Interviewer: How does an antibody grip a site that mixes greasy side chains, lysines and loop backbone? That is the problem posed by this 4-fold beta flower domain-containing protein.

The target sequence is: MSFTFYSKIGSPIAYTEDACHIFLFTGKPVAYIDEDSIYNYNGKHLGFFEDGWIEDHDGFYLFFTKTATGGPDRAIQDIGPVKSEKSKIPDKNTKEPKPKKTENKETWSDLKWQQFFV

The starting antibody Fv is: VH: EVQLVESGGGVVQPGGSLRLSCAASGFEYSILEMHWVRQAPGKGLEWVSVIDRILDQEYYADSVKGRFSISRDDSKNSLYLQMNSLRTEDTALYYCAKILELEEDDPDFQYGGLDVWGQGTTVTVSS VL: QSVLTQPPSASGTPGQRVTISCSGSSSNIGKNNMNWYQQLPGTAPKLLIYSNNNRPSGVPDRFSGSKSGTSASLAISGLQSEDEADYYCAARAGGDTVVFGGGTKLTVL

Predicted structure:
């Protein structure tokens, strides 16, 4: 299943082609989806994925997909660049314990996209 | 504005070791991608290594794999290149460089090139 | 390592348009975005073009890039004497790795 993650301003930030591994358009594998959670390959918990939204640990939205429901108004989705060749997906390190999910605030996060994946 | 200053170059015999440093200044948060690029006297540019903060991974040119190690210390805003088992063909001017970070309203914001370079530090490997 | 081939030299007179080619393969140019660098004598390289055809702030619009198939091209219109430099194409191969072309020495006659 293939879909794109868009920022508040409608910029295409990342995509998945298997509903699991998340790539930047440069081909870098930056994260993966495990149930309702997003992890990087070092096992750090980055945030949650629910109802077509990626949210931070404070319950604010960073990215939306075409199928997102609820939440704040979404910008028109920009056409993304041509996808570069994907890099090799790293082995997954041990995941850190999943944190408690904070109440969803239904508004945009102040994090920049680079800060989310670090 | 971001500035990069390399140091640690010198003269060393084959088989020796050197550690290069690159001090970064003029930025408010960590630079996502930093590279080493070298240039042998009278020759072209040769990419050496990258450290990628998002991936938390390091990559190397085939010519240096197993001999060179890139690292960084965010608390000191510094990039390092540990060079072991040096060979005469490693003789070059070594630059550190950072990726251009663009705002997401640029449709190509993930495709920046190396926009800030230091002046380089010279490594000479000779007997 | 992966090869990006540039002519070793190019020349032009002031006011002319000069094109510098960069030839590669489907695995480097064809699948990746191209950058161009200018290196003036005795200085560090300067980014001229990113993502095939974009200019960073401060680069004059007389520099332009293009990509087609397995080739990339840098064009310099309105050639000036200060454009005399070495020019390198580069591709990001295999994810984060970078491949430089061999460089082209541009002489302004």

Designer: It needs nonpolar surface, charges and hydrogen-bonding groups, each in a suitable place. All structures and outcomes here are computed predictions, with no measured affinity behind them. Numbering runs sequentially along each chain, rather than by an antibody scheme.

Interviewer: We begin with heavy-chain Q110→L, in CDR-H3. The glutamine hydrogen-bonds to the backbone of target I13 and F25 and rests against W113. What happens?

Designer: It underperforms in silico, so the starting design remains the parent, our best so far. Leucine contacts target T26 and W113, but has no side-chain amide, and probably leaves those backbone groups without a partner.

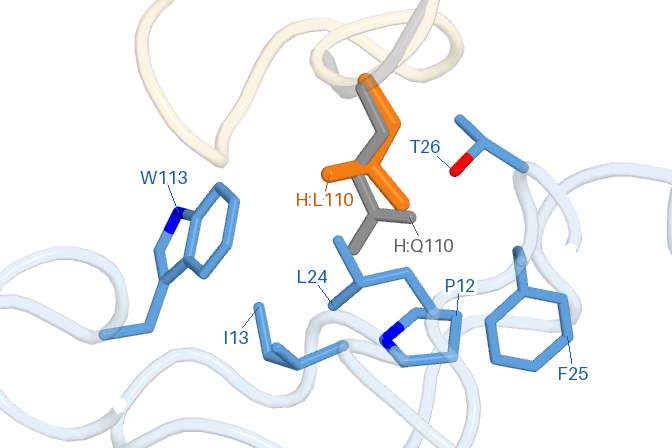
Heavy-chain Q110→L near target I13, F25, T26 and W113, with the old side chain gray, the new one orange and target residues blue. Throughout, dashed lines are the polar contacts of just the one model drawn; a bond that most other predictions lack is treated as absent in the text.

Interviewer: What about heavy-chain R53→W, in CDR-H2, where arginine lies against target V118?

Designer: It makes no real predicted difference, and the parent stays. Tryptophan reaches target W113 and Q114 as well as V118, but heavy-chain E33 loses its salt bridge to target K28, and heavy-chain D56 its hydrogen bond to N42. Gains and losses may cancel.

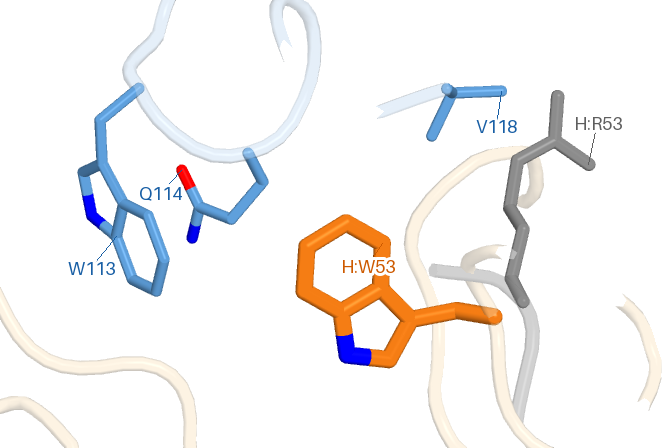
Heavy-chain R53→W beside target W113, Q114 and V118.

Interviewer: In the same loop, heavy-chain L55 covers target K28, P29 and V30. How does L55→I fare?

Designer: This substitution is expected to help and gives us a new parent. Isoleucine keeps K28 and V30 but lets go of P29, and neighboring heavy-chain I54 leaves V30. Light-chain K31 gains a backbone hydrogen bond with target E85. The earlier branch in the side chain may seat the loop better, though the contacts offer no clear explanation.

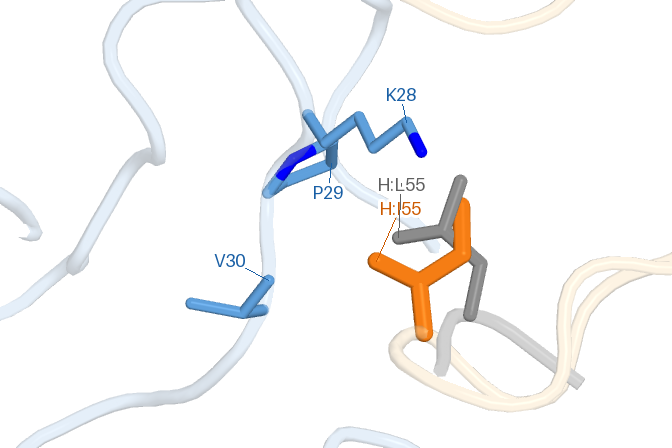
Heavy-chain L55→I with target K28, P29 and V30.

Interviewer: Now take heavy-chain D106→S + light-chain G94→L. The aspartate, in CDR-H3, has no lasting target contact. The glycine, in CDR-L3, only grazes target T26, G27, K28, E85 and S87.

Designer: The pair outperforms the parent in silico, and both substitutions carry forward. Serine still makes no lasting contact, while leucine settles against target E85, which light-chain K31 largely releases. Heavy-chain Y29 picks up target K112 and Q115, and heavy-chain I54 regains V30. Leucine may fill spare room, or shedding a charge may suit the acidic CDR-H3. Neither can take the credit alone.

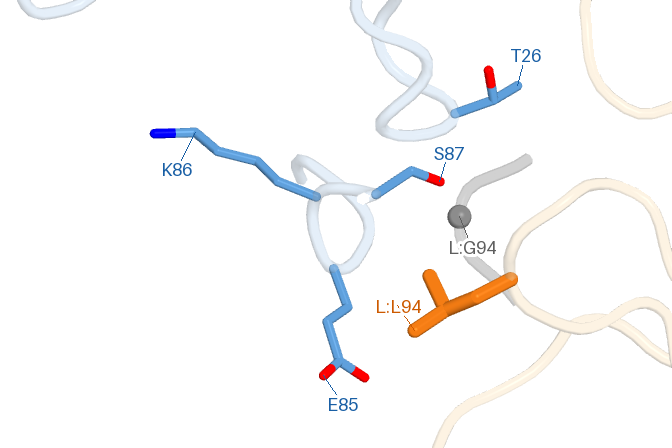
Light-chain G94→L near target T26, E85, K86 and S87.

Interviewer: On that parent, what of heavy-chain Q110→L + light-chain N33→Y? The glutamine still bonds to the target backbone at I13 and F25, and the asparagine, in CDR-L1, has no stable target contact.

Designer: Together they are expected to hurt badly, so neither is kept. Leucine touches target F25 and W113 without the hydrogen bonds, and tyrosine finds no partner. Light-chain R92 also sits near the like charge of target K28. The missing amide probably contributes, but the parent has changed since the first step, so the larger drop cannot be pinned on tyrosine.

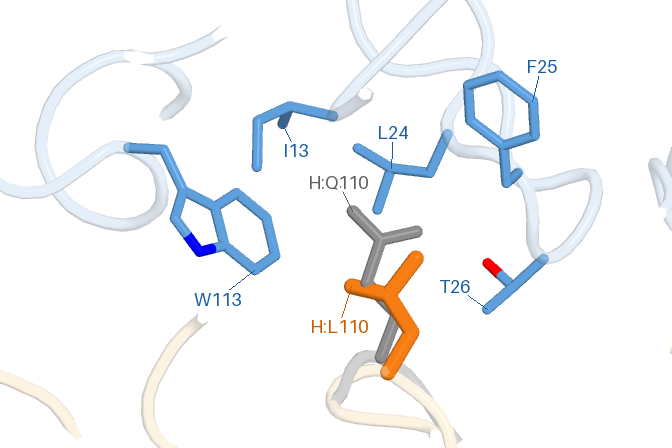
Heavy-chain Q110→L among target I13, L24, F25, T26 and W113.

Interviewer: Heavy-chain L32, in CDR-H1, leans on target Q114. What does L32→D do?

Designer: The variant underperforms in silico and is dropped. Aspartate hardly reaches Q114, and heavy-chain E104 stops packing against target S11. Although glutamine is polar, this spot on the target helix seems to prefer a nonpolar surface to a short, charged group.

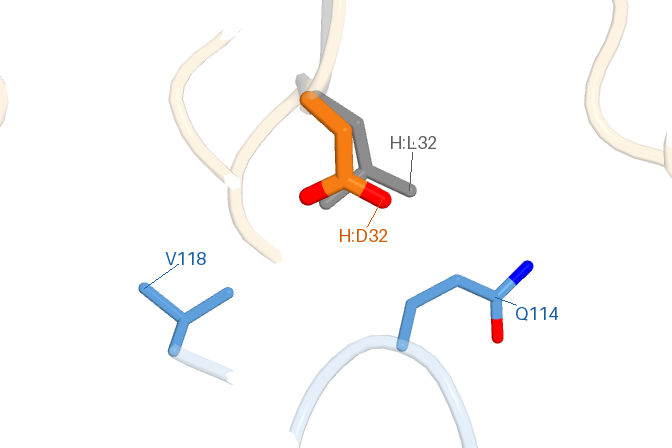
Heavy-chain L32→D near target Q114 and V118.

Interviewer: And heavy-chain P107→W? That CDR-H3 proline has no persistent contact with the target.

Designer: It is expected to hurt, leaving the parent in place. Tryptophan meets target P12, G80 and P81 and makes a backbone hydrogen bond to S11. But the binder shifts, and heavy-chain Y29 and L32 lose their hold on target K112, Q114 and Q115. Proline may be shaping the loop, or the bulky ring may force a poorer fit.

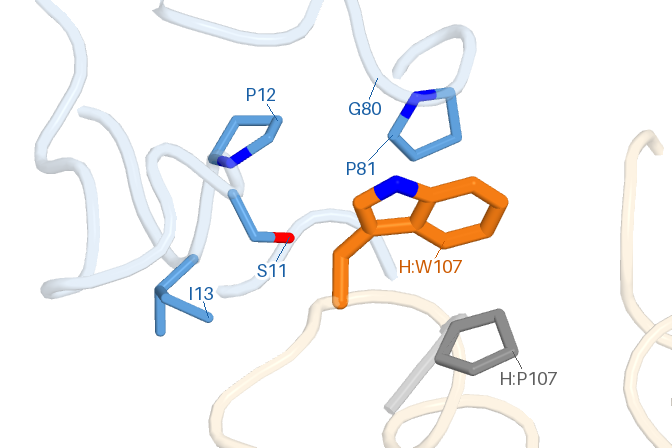
Heavy-chain P107→W near target S11, P12, I13, G80 and P81, with the old binder laid onto the new pose.

Interviewer: How about heavy-chain Q110→V, replacing the glutamine that bonds to the backbone of target I13 and F25 and touches W113?

Designer: Valine underperforms by a wide margin in silico and is set aside. It keeps no stable target contact. Heavy-chain Y111 also loses its hydrogen bond to the F25 backbone, and heavy-chain E104 its packing on target I9 and S11. Leucine lacks the amide, while valine apparently lacks the reach as well.

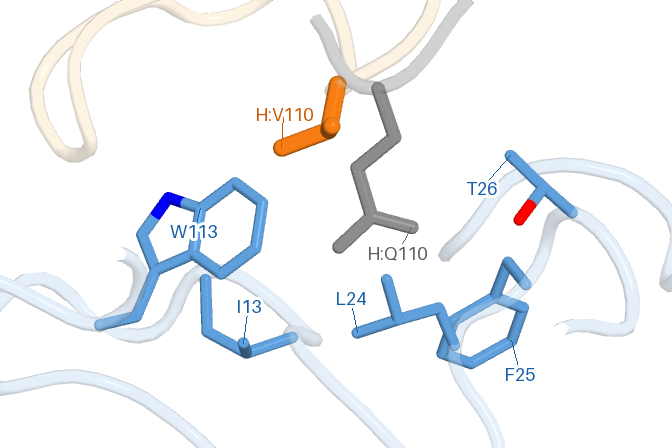
Heavy-chain Q110→V with target I13, L24, F25, T26 and W113.

Interviewer: Consider heavy-chain R53→K + Q110→L. The arginine contacts target V118, and the glutamine has its backbone partners and W113.

Designer: This combination is expected to hurt, and the parent stands. Lysine preserves the V118 contact, while leucine holds only W113. The lost hydrogen bonds are the likelier cause, given the result for Q110→L alone, though lysine's own effect is unknown.

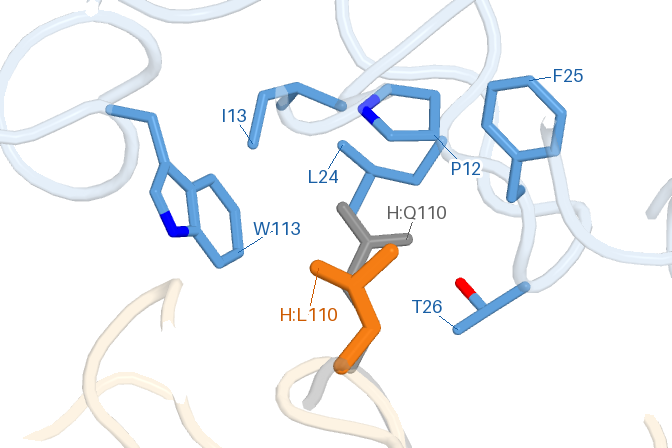
Heavy-chain Q110→L near target P12, I13, F25 and W113.

Interviewer: What follows from heavy-chain L102→S + light-chain D96→F? The CDR-H3 leucine just brushes target Q114, and the CDR-L3 aspartate forms a salt bridge with target K28.

Designer: In silico the pair underperforms, so it goes no further. Serine remains a marginal contact for Q114. Phenylalanine lies against K28 and S87, but cannot balance the lysine's charge. Losing that salt bridge is a plausible cause, although serine could share the blame.

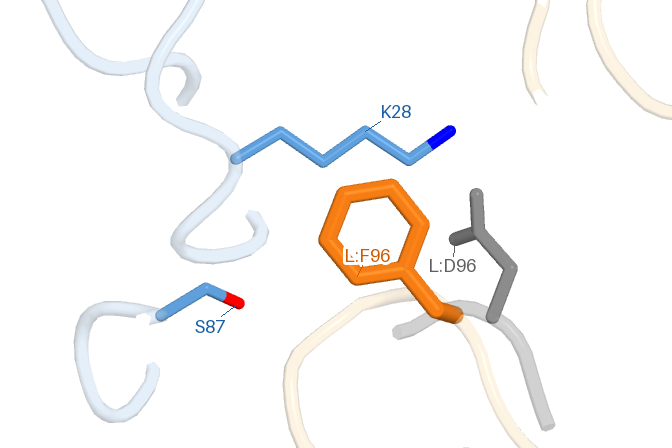
Light-chain D96→F beside target K28 and S87.

Interviewer: Light-chain K31, in CDR-L1, only skims target E85 in this parent. Does K31→R matter?

Designer: The prediction is essentially unchanged, and lysine stays. Arginine makes no lasting target contact, which suggests that either positive side chain will do at this fringe of the interface.

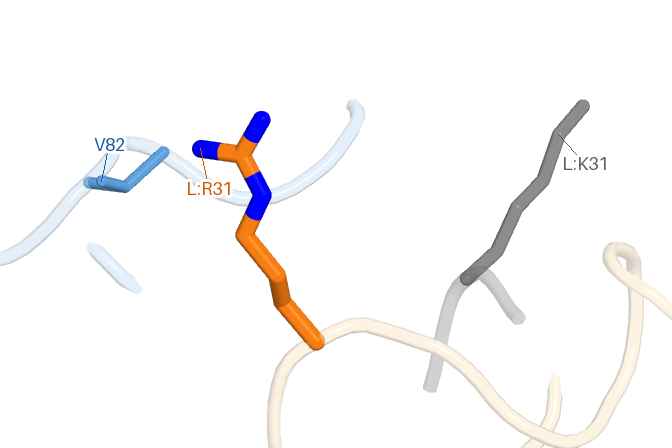
Light-chain K31→R with target V82, the old binder laid onto the new pose.

Interviewer: In CDR-H3, heavy-chain F109 sits against target I13 and W113. What is the verdict on F109→P?

Designer: It is expected to hurt severely and is not adopted. Proline loses I13 and scarcely meets W113. Its small ring probably cannot cover that hydrophobic patch, and its constrained backbone may distort the loop.

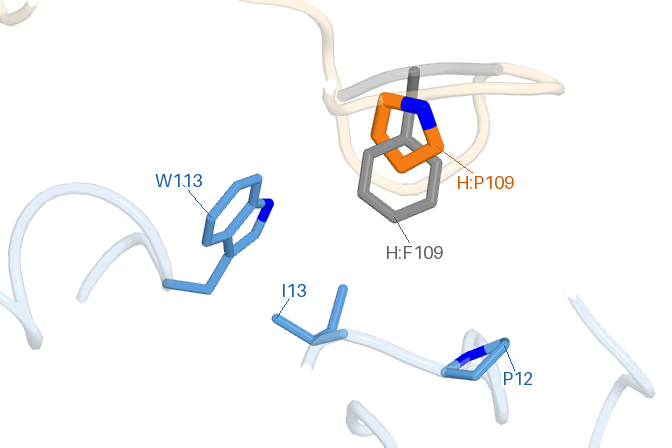
Heavy-chain F109→P near target P12, I13 and W113.

Interviewer: Heavy-chain E104, in the same loop, contacts target I9, S11 and W113, with a backbone hydrogen bond to S11. What about E104→D?

Designer: It underperforms heavily in silico, so glutamate remains. Aspartate retains only a faint touch on I9, and the hydrogen bond is gone. The charge is identical, so the extra methylene seems to matter, for reach or for the shape of the loop.

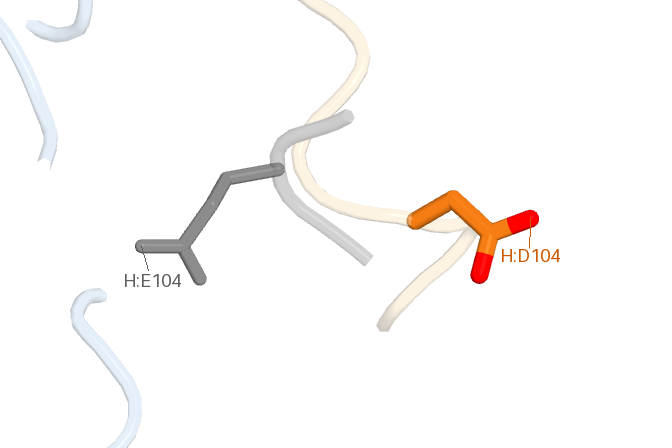
Heavy-chain E104→D, with the old binder laid onto the new pose and no target residue close enough to be drawn.

Interviewer: And heavy-chain F109→S, replacing the ring that rests on target I13 and W113?

Designer: Serine is expected to hurt, though less than proline, and the parent holds. It too loses I13 and only grazes W113. Heavy-chain D105 finds target S7 and S11, but heavy-chain E103 trades its salt bridge with target K112 for a backbone hydrogen bond. Both replacements point to a need for hydrophobic bulk, with serine perhaps easier on the loop.

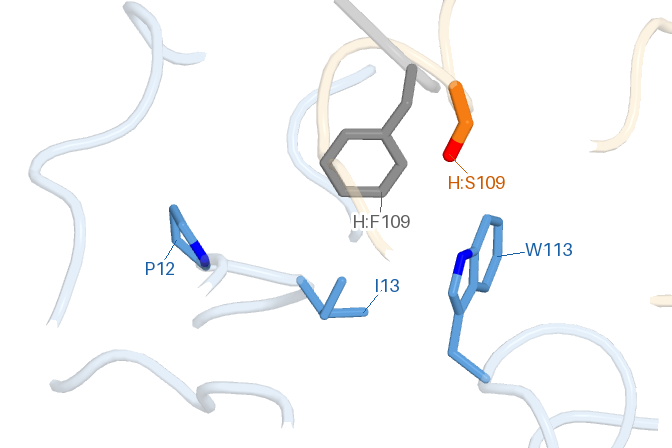
Heavy-chain F109→S near target P12, I13 and W113.

Interviewer: Which design comes out best overall?

Designer: The one carrying heavy-chain L55→I + heavy-chain D106→S + light-chain G94→L. It far outperforms the start in silico, although its predicted interface is only moderately confident.

Its sequence is: VH: EVQLVESGGGVVQPGGSLRLSCAASGFEYSILEMHWVRQAPGKGLEWVSVIDRIIDQEYYADSVKGRFSISRDDSKNSLYLQMNSLRTEDTALYYCAKILELEEDSPDFQYGGLDVWGQGTTVTVSS VL: QSVLTQPPSASGTPGQRVTISCSGSSSNIGKNNMNWYQQLPGTAPKLLIYSNNNRPSGVPDRFSGSKSGTSASLAISGLQSEDEADYYCAARALGDTVVFGGGTKLTVL

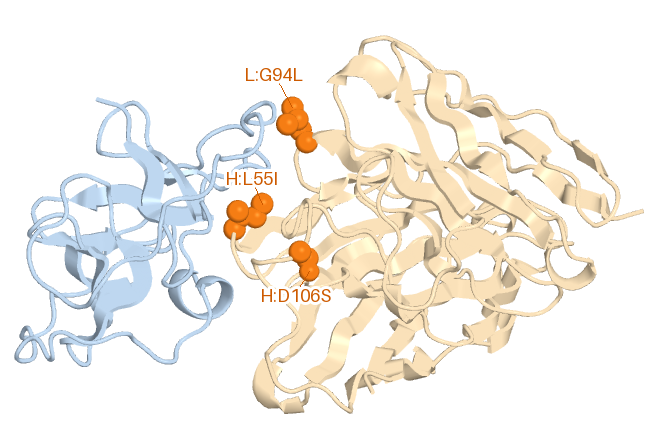
The whole final complex, with the target pale blue, the binder pale orange and side chains that differ from the start as orange spheres.

Interviewer: So what does this target want from a binder?

Designer: The predictions favor an interface built around heavy-chain CDR-H3. That means glutamine at 110 to hydrogen-bond with the target backbone at I13 and F25, a large hydrophobic ring at 109 against I13 and W113, and the full length of glutamate at 104 beside I9 and S11.

Around that core, they favor heavy-chain leucine at 32 against target Q114 and isoleucine at 55 against K28. That lysine also pairs with heavy-chain E33 and D52 and light-chain D96, though none of those acids is varied alone. Light-chain L94 and heavy-chain S106 are favored as a pair, while heavy-chain 53 and light-chain 31 show some latitude.

The predictions argue against swapping the glutamine's amide for hydrocarbon, shrinking the core side chains, putting aspartate at heavy-chain 32, or replacing heavy-chain P107 with a bulky ring whose new contacts come at the expense of existing ones.